# Mutating a nanobody against the transcription factor Pcc1

The target is Pcc1 from a Candidatus Lokiarchaeota archaeon: MSEISNYTIESRVKFNFSTSKLCNLSYNSFSPEMRDLDTKRSKTTMEKRDNSLIFTIQATDITAFRASVNDLIMFGKIIDDCMEIINNP

The starting binder is a nanobody (VHH) of 117 residues: QVQLQESGGGLVQAGGSLRLSCKASGIILRNYALTWYRQAPGKERELVALILSDELPITVDSVKGRFTISRDNVQNTVYLEMNNLKPEDTAVYYCNARHRLRALEYWGQGTQVTVSS

Predicted structure:
């Protein structure tokens, strides 16, 4: 119930998609694997809202937070590549 | 040790076909977004095709309808089927694996594709 009691850092990152199709497919592709990101020092959750994916990172310290942000940046690179292909006919 | 090994390149005449393979060891490709890039002499490396999941293969417009990206999770291999090849497709082709959720990335060494007129 109190899954955030050990965390001192919380951040939300929103990725906006150009189409709902890409957003839905990305959500469905990544959603089953999100629990694999969790460690004792950092938890990342993902929710879909409209054409956006919203990530919440909860970390016990700045080092764990940086590692989770780096993972999210790599995810963002993949999504940027997808949108670049789709949006540049 | 993680390794991506491309194969299937070579010399082909315009209008011909090639199938590139990229076999992985040390990782399970099912967990990765897979991309083919190419780099022609004197040009910057450019993205050619990406497969985010089996349900989302994507190719750039310049190769749409001619190239198809796919993967075989049993063989741990990603493919690029190239049809109706043109001299403009001449390049070194690289496979890239980015873990979908972790900051992990690997590159192959490349395979040469040469399309003669």
């Amino acid at each position: 119930m109190s899954e955030i009691s050990n965390y001192t850092i919380e951040s939300r990152v929103k990725f906006n998609f150009s189409t709902s199709k890409l957003c839905n497919l990305s959500y469905n592709s990544f959603s089953p694997e999100m629990r694999d990101l969790d460690t004792k020092r950092s938890k990342t959750t993902m929710e879909k809202r409209d054409n956006s994916l919203i990530f919440t990172i909860q970390a016990t310290d700045i080092t764990a937070f940086r590692a989770s942000v780096n993972d999210l940046i790599m995810f963002g690179k993949i999504i940027d590549d997808c949108m670049e292909i789709i949006n540049n006919p | 040790q993680v390794q991506l090994q491309e194969s299937g390149g070579g010399l082909v005449q315009a209008g011909g076909s090639l199938r590139l393979s990229c076999k992985a060891s040390g990782i399970i490709l099912r967990n990765y977004a897979l991309t083919w890039y190419r780099q022609a002499p004197g040009k910057e490396r450019e993205l050619v095709a990406l497969i985010l999941s089996d349900e989302l293969p994507i190719t750039v417009d310049s190769v749409k309808g001619r190239f198809t990206i796919s993967r075989d999770n049993v063989q741990n291999t990603v493919y690029l089927e190239m049809n109706n090849l043109k001299p403009e497709d001449t390049a070194v082709y690289y496979c890239n694996a980015r873990h979908r959720l972790r900051a992990l990335e690997y590159w192959g060494q490349g395979t040469q594709v040469t399309v003669s007129s």

The site on Pcc1 is mostly helical. One stretch presents Leu22, Leu25, Phe30 and Leu37 among the polar Ser26, Ser29, Glu33 and Asp36. Another presents Met74, Ile78, Cys82, Ile85 and Ile86 alongside the charged Asp71, Lys77 and Asp81. The nanobody meets them mainly through its CDR2 and CDR3 loops, with help from CDR1 and the framework.

Residues are numbered sequentially along each chain, not by an antibody convention. Each design is made from the best one so far, called the parent, and compared with it. Every structure and binding outcome described here is a computational prediction, not a measurement.

## 1. Ile58 to Leu

Mutating binder Ile58 to Leu improves predicted binding. In CDR2, isoleucine rests against target Cys82 and Ile85. Leucine keeps these contacts and also reaches Ile86. The side chains are equal in size, so moving the branch farther from the backbone probably gives a better fit to this nonpolar patch. This design becomes the parent.

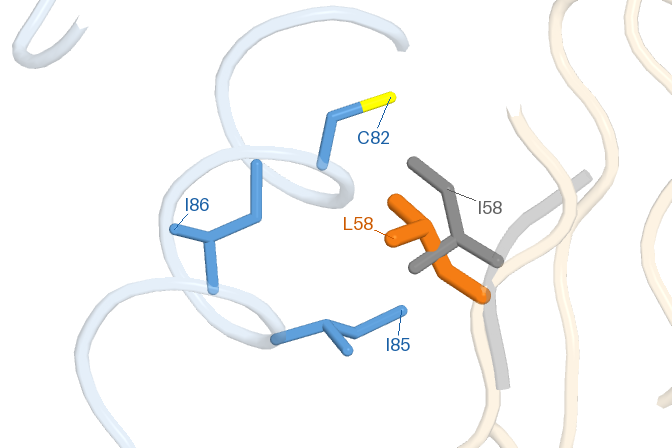
Binder Ile58 to Leu, with the old side chain in gray, the new one in orange, and target Cys82, Ile85 and Ile86 in blue. Here and below, any dashes link polar atoms that lie close in one sampled model; the text goes by what most predictions agree on, which may be fewer bonds.

## 2. Arg98 to Tyr

Changing binder Arg98 to Tyr causes a large predicted loss. The CDR3 arginine lies along target Met74, Lys77 and Ile78, close to the lysine's positive charge. Tyrosine would remove that repulsion, but the design has no reliably modelled position on Pcc1. A rigid ring may fit poorly where a flexible chain lay.

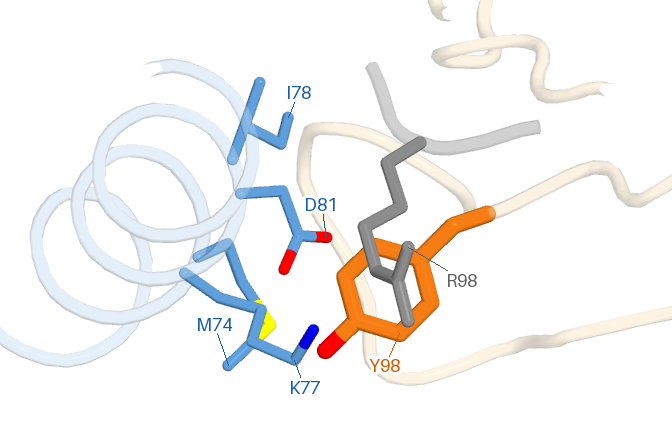
Binder Arg98 to Tyr, with target Met74, Lys77, Ile78 and Asp81.

## 3. Leu50 to Lys

With binder Leu50 mutated to Lys, the nanobody is predicted to bind far more weakly. This CDR2 leucine sits against target Cys82, and no dependable arrangement emerges for the mutant. The likely cost is that of drawing a charged amino group out of water into a nonpolar contact.

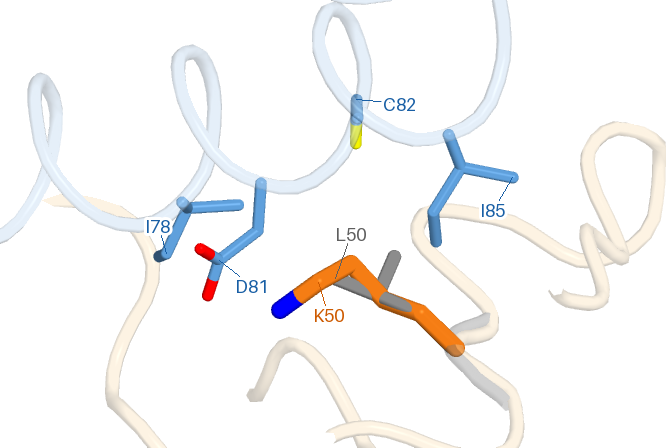
Binder Leu50 to Lys, laid onto the parent's pose, with target Ile78, Asp81, Cys82 and Ile85.

## 4. Leu50 to His

Mutating binder Leu50 to His also greatly reduces predicted binding. The leucine touching target Cys82 gives way to a flat, polar ring, and the binder's placement becomes uncertain. Histidine is mostly neutral, so the two substitutions together suggest a need for aliphatic shape and low polarity, beyond simply avoiding charge.

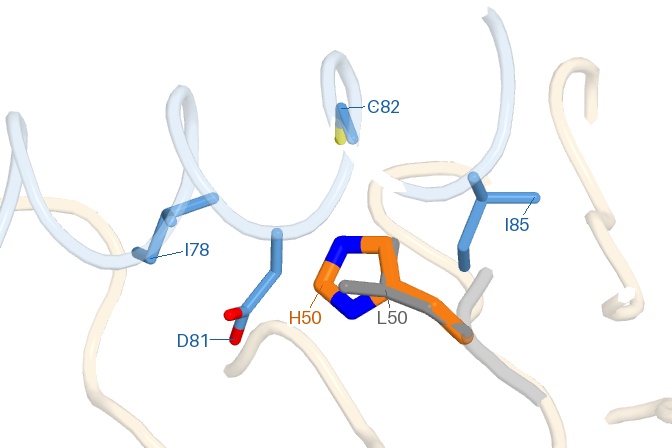
Binder Leu50 to His, with target Ile78, Asp81, Cys82 and Ile85.

## 5. Leu52 to Trp and Glu105 to Leu

Together, the binder mutations Leu52 to Trp and Glu105 to Leu reduce predicted binding. In CDR2, the parent's Leu52 touches target Cys82. Tryptophan instead hydrogen-bonds to Ser29 and lies against Phe30, Phe75, Ile78 and Ile79. In CDR3, Leu105 settles on target Met74, which the glutamate only grazed. Binder Arg98 also loses its close approach to the like charge of target Lys77.

These changes look favorable and do not explain the loss, which cannot be assigned to either mutation. A richer set of contacts need not make a better design.

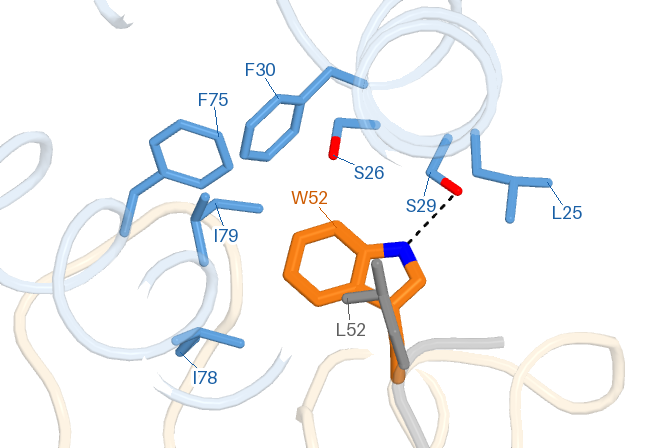
Binder Leu52 to Trp, with target residues including Ser29, Phe30, Phe75, Ile78 and Ile79.

## 6. Leu58 to Asp and Arg100 to Lys

Combining Leu58 to Asp with Arg100 to Lys in the binder gives a large predicted loss. In the parent, Leu58 covers target Cys82, Ile85 and Ile86, while Arg100 in CDR3 forms a salt bridge with target Glu33. The mutant cannot be placed with confidence. Lysine preserves the positive charge, making a carboxylate on the nonpolar patch the stronger suspect, but this design does not separate the effects.

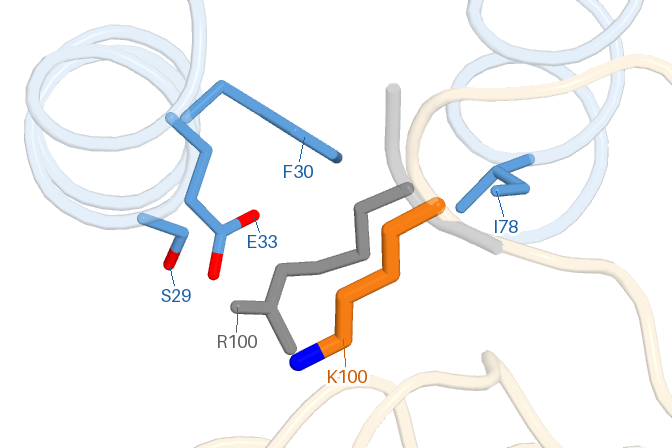
Binder Arg100 to Lys, with target Ser29, Phe30, Glu33 and Ile78.

## 7. Leu58 to Trp

Mutating binder Leu58 to Trp sharply reduces predicted binding. Leucine fits against target Cys82, Ile85 and Ile86, whereas tryptophan yields no well-defined complex. Hydrophobicity alone appears insufficient here, and the indole ring is probably too bulky for the space.

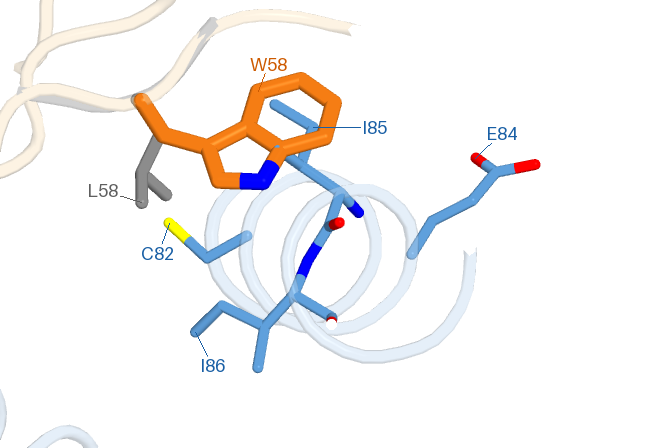
Binder Leu58 to Trp, laid onto the parent's pose, with target Cys82, Glu84, Ile85 and Ile86.

## 8. Leu52 to Ser

Changing binder Leu52 to Ser brings a large predicted loss. The leucine leans on target Cys82, and without it the modelled docking is unreliable. Serine is short and polar, so it probably leaves this hydrophobic surface poorly covered.

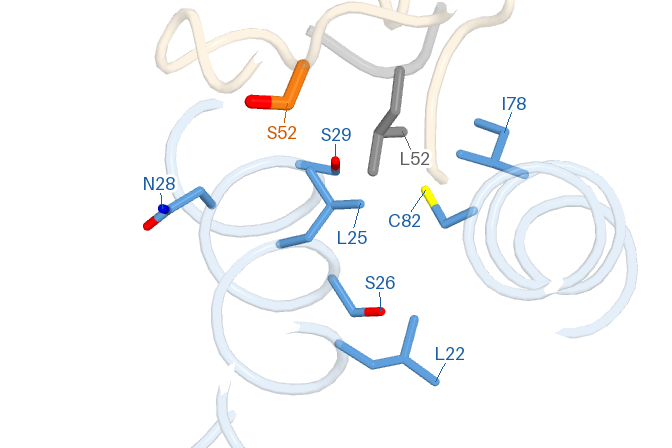
Binder Leu52 to Ser, with target residues including Leu22, Leu25, Ser26, Ile78 and Cys82.

## 9. Leu56 to Asn

The binder carrying Leu56 to Asn is predicted to bind more weakly. The CDR2 leucine rests on target Leu25, which asparagine only brushes. Elsewhere, binder Tyr37 gains a hydrogen bond to target Asp81, while binder Leu101 loses contact with target Phe30. The new bond apparently does not repay the lost hydrophobic packing.

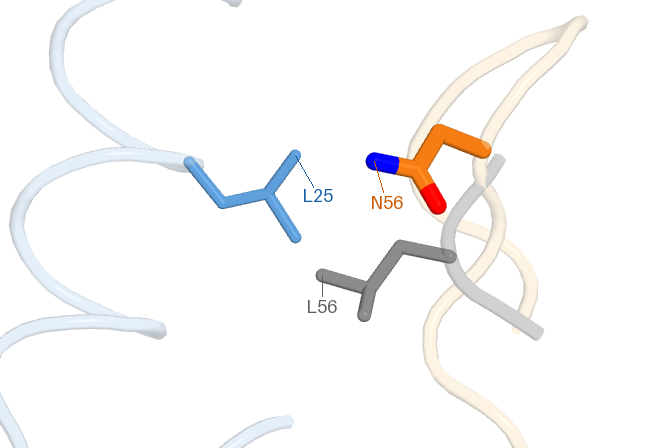
Binder Leu56 to Asn beside target Leu25, with the parent laid onto the new pose.

## 10. His99 to Val

Mutating binder His99 to Val greatly reduces predicted binding. This CDR3 histidine makes only glancing contact with target Met74 and Ile78, yet its replacement leaves the complex ill-defined. Those contacts do not explain so large an effect. The histidine may help to hold the loop in shape.

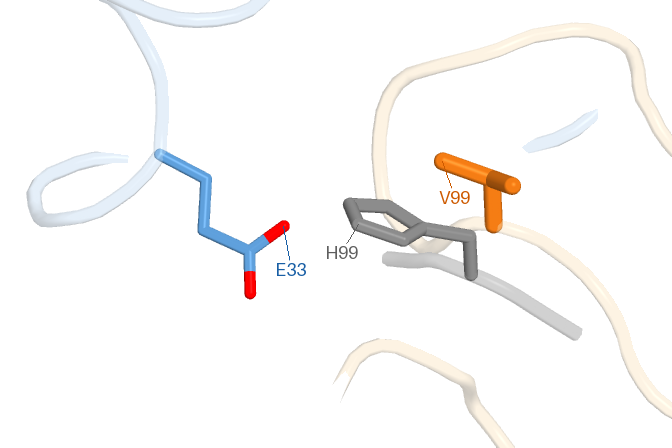
Binder His99 to Val, with target Glu33.

## 11. Arg100 to Val

Changing binder Arg100 to Val gives a predicted gain. The arginine's salt bridge with target Glu33 is exchanged for valine's packing against Phe30. Nearby, binder Arg98 no longer touches target Lys77 or sits close to its charge. An exposed salt bridge often contributes little because water competes for both partners, so the nonpolar contact, the eased repulsion or both may outweigh it. The new parent carries Leu58 and Val100.

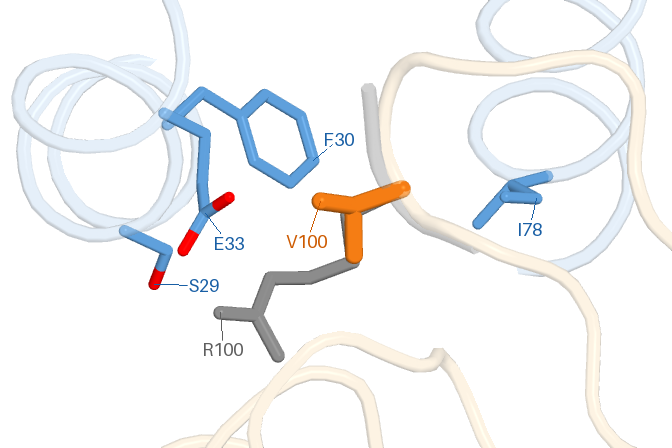
Binder Arg100 to Val, with target Ser29, Phe30, Glu33 and Ile78.

## 12. Arg98 to Ile

With binder Arg98 mutated to Ile, predicted binding is reduced. In this parent, arginine lies against target Met74 and Ile78 and forms a salt bridge with Asp81. Isoleucine touches Met74, Lys77 and Ile78 but cannot pair with the acid. Binder Tyr37 gains a hydrogen bond to target Lys77, and binder Glu105 gains contact with Met74, without making up the difference. Taken with the tyrosine result, this suggests that arginine's reach and charge both suit the position.

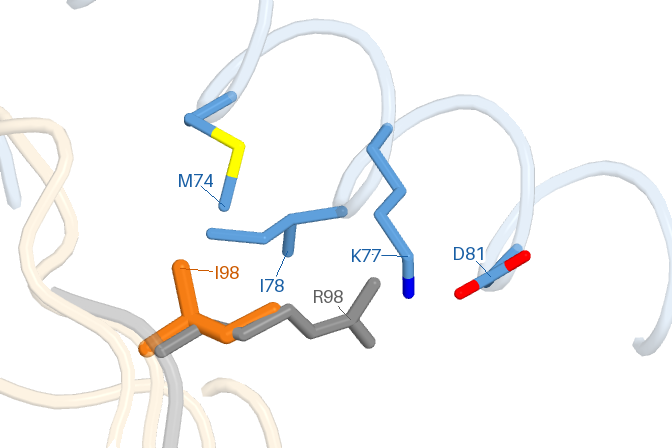
Binder Arg98 to Ile, with target Met74, Lys77, Ile78 and Asp81.

## 13. Leu58 to Glu

Mutating binder Leu58 to Glu produces a large predicted loss. No trustworthy structure shows what replaces leucine's contacts with target Cys82, Ile85 and Ile86. These residues offer no positive partner for a carboxylate, so burying one is probably costly. The result strengthens the suspicion about aspartate in design 6.

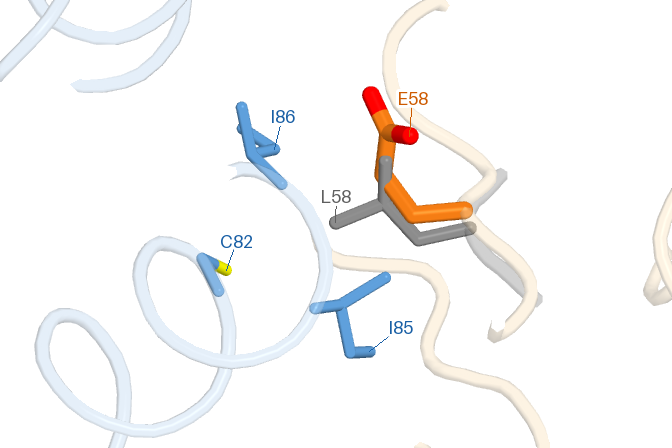
Binder Leu58 to Glu, with target Cys82, Ile85 and Ile86.

## 14. Val100 to Lys and Leu101 to Phe

With Val100 to Lys and Leu101 to Phe, the nanobody is predicted to bind much more weakly. Lysine keeps valine's contact with target Phe30 and adds a hydrogen bond to Ser29. Next along CDR3, leucine lies against target Phe30, Glu33, Met34 and Leu37, and phenylalanine retains all but Glu33. Such modest changes do not account for the size of the loss. The ring may fit awkwardly or the lysine may be costly to bury, but neither mutation is tested alone.

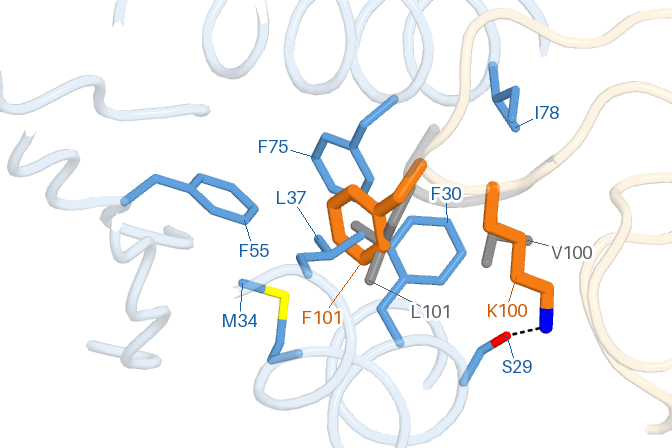
Binder Val100 to Lys and Leu101 to Phe, with target residues including Ser29, Phe30, Met34 and Leu37.

## 15. Asp54 to Glu

Changing binder Asp54 to Glu leaves predicted binding essentially unchanged. Neither side chain makes a persistent contact with Pcc1 from this CDR2 position, so lengthening it while keeping the charge would be expected to matter little. The parent retains aspartate.

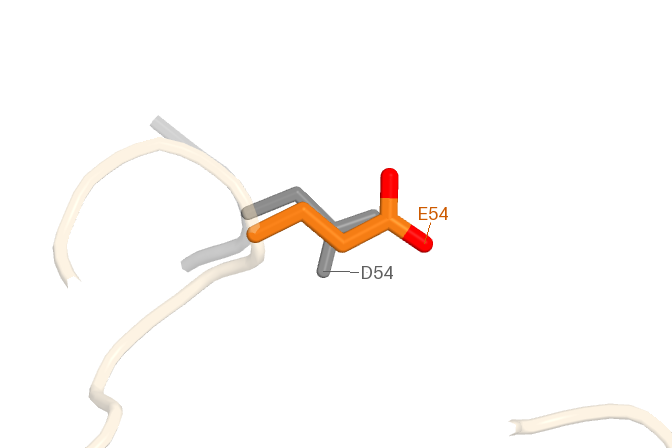
Binder Asp54 to Glu, with no target residue near enough to be drawn.

## 16. Arg102 to Asp

Mutating binder Arg102 to Asp strongly reduces predicted binding. The CDR3 arginine hydrogen-bonds to the backbone of target Asp36 and lies along Leu37. Aspartate loses both interactions and sits against target Asp71, where repulsion between the acids may add to the cost.

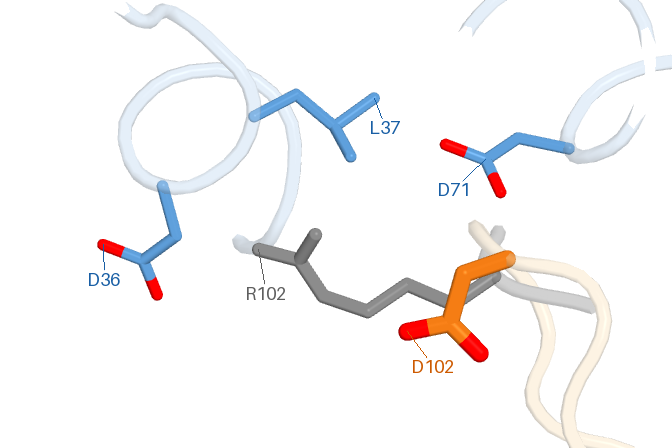
Binder Arg102 to Asp, with target Asp36, Leu37 and Asp71.

## 17. Arg102 to Val

Changing binder Arg102 to Val likewise gives a large predicted loss. Valine also touches target Asp71 and gives up the Asp36 backbone bond and the Leu37 contact. Because valine is neutral, repulsion cannot explain both results. The likelier common cause is the removal of a long side chain that donates a hydrogen bond.

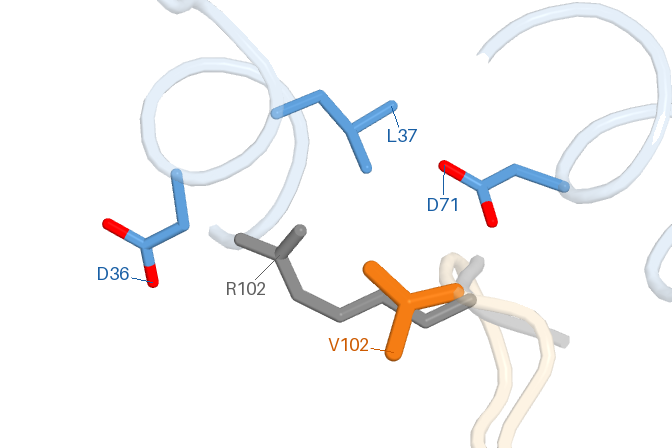
Binder Arg102 to Val, with target Asp36, Leu37 and Asp71.

## 18. Leu58 to Lys

The binder with Leu58 to Lys is predicted to bind far more weakly. With leucine gone from target Cys82, Ile85 and Ile86, the nanobody again finds no convincing placement. Both positive and negative side chains fare badly here, which points to the burial of charge, whatever its sign.

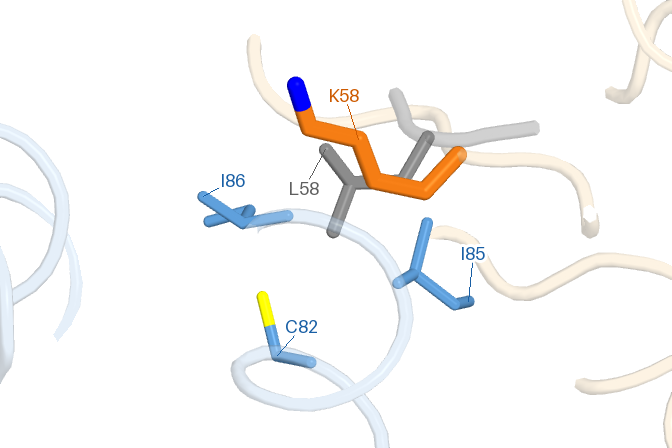
Binder Leu58 to Lys, with target Cys82, Ile85 and Ile86.

## 19. Leu52 to Tyr and Val100 to Lys

Pairing Leu52 to Tyr with Val100 to Lys in the binder improves predicted binding. In this parent, Leu52 touches target Phe30 and Cys82. Tyrosine spans both helical stretches, lying against Leu22, Leu25, Ser26, Ile78, Ile79 and Cys82 and hydrogen-bonding to Ser26. Lysine gives up valine's packing against Phe30 and only skims target Ser29, Phe30, Phe75 and Ile78. Elsewhere, binder Glu55 gains a backbone hydrogen bond to target Lys21, while binder Arg98 loses its salt bridge with Asp81 and again approaches the charge of Lys77.

The contacts suggest tyrosine as the source of the gain, but no design isolates it. Both mutations are carried forward.

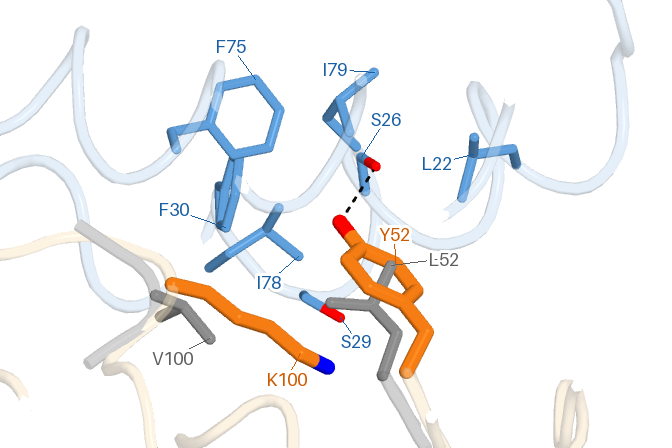
Binder Leu52 to Tyr and Val100 to Lys, with target Leu22, Ser26, Ser29, Phe30, Phe75, Ile78 and Ile79.

## The final design

Design 19 is the best overall and is predicted to bind far more tightly than the starting nanobody, with a confidently modelled interface. Its net mutations are Leu52 to Tyr, Ile58 to Leu and Arg100 to Lys, the last by way of valine.

Its sequence is: QVQLQESGGGLVQAGGSLRLSCKASGIILRNYALTWYRQAPGKERELVALIYSDELPLTVDSVKGRFTISRDNVQNTVYLEMNNLKPEDTAVYYCNARHKLRALEYWGQGTQVTVSS

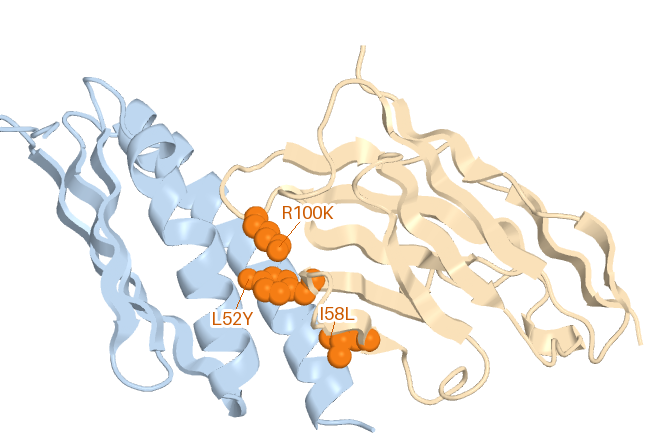
The final complex, with Pcc1 in pale blue, the binder in pale orange, and side chains that differ from the start as orange spheres.

## What Pcc1 wants from a binder

The predictions favor a CDR2 with closely fitted hydrophobic side chains: Leu50 on target Cys82, Leu56 on target Leu25, and Leu58 on target Cys82, Ile85 and Ile86. Every polar or charged replacement tried at these positions is disfavored, as is the bulk of tryptophan at 58. At binder position 52, the best design has a tyrosine that bridges the helices and hydrogen-bonds to target Ser26. Serine there fares very poorly, and the one design with tryptophan also loses ground.

In CDR3, the predictions favor long, positive side chains at Arg98, beside target Met74, Ile78 and Asp81, and at Arg102, which reaches the backbone of target Asp36. They also favor keeping His99 despite its light contacts and, less certainly, Leu101 against target Phe30. Binder position 100 appears more tolerant, since valine improves on arginine and lysine is accommodated alongside Tyr52. Across the site, the predictions favor matching shape to the nonpolar surface and keeping charge off it, rather than simply adding bulk or contacts.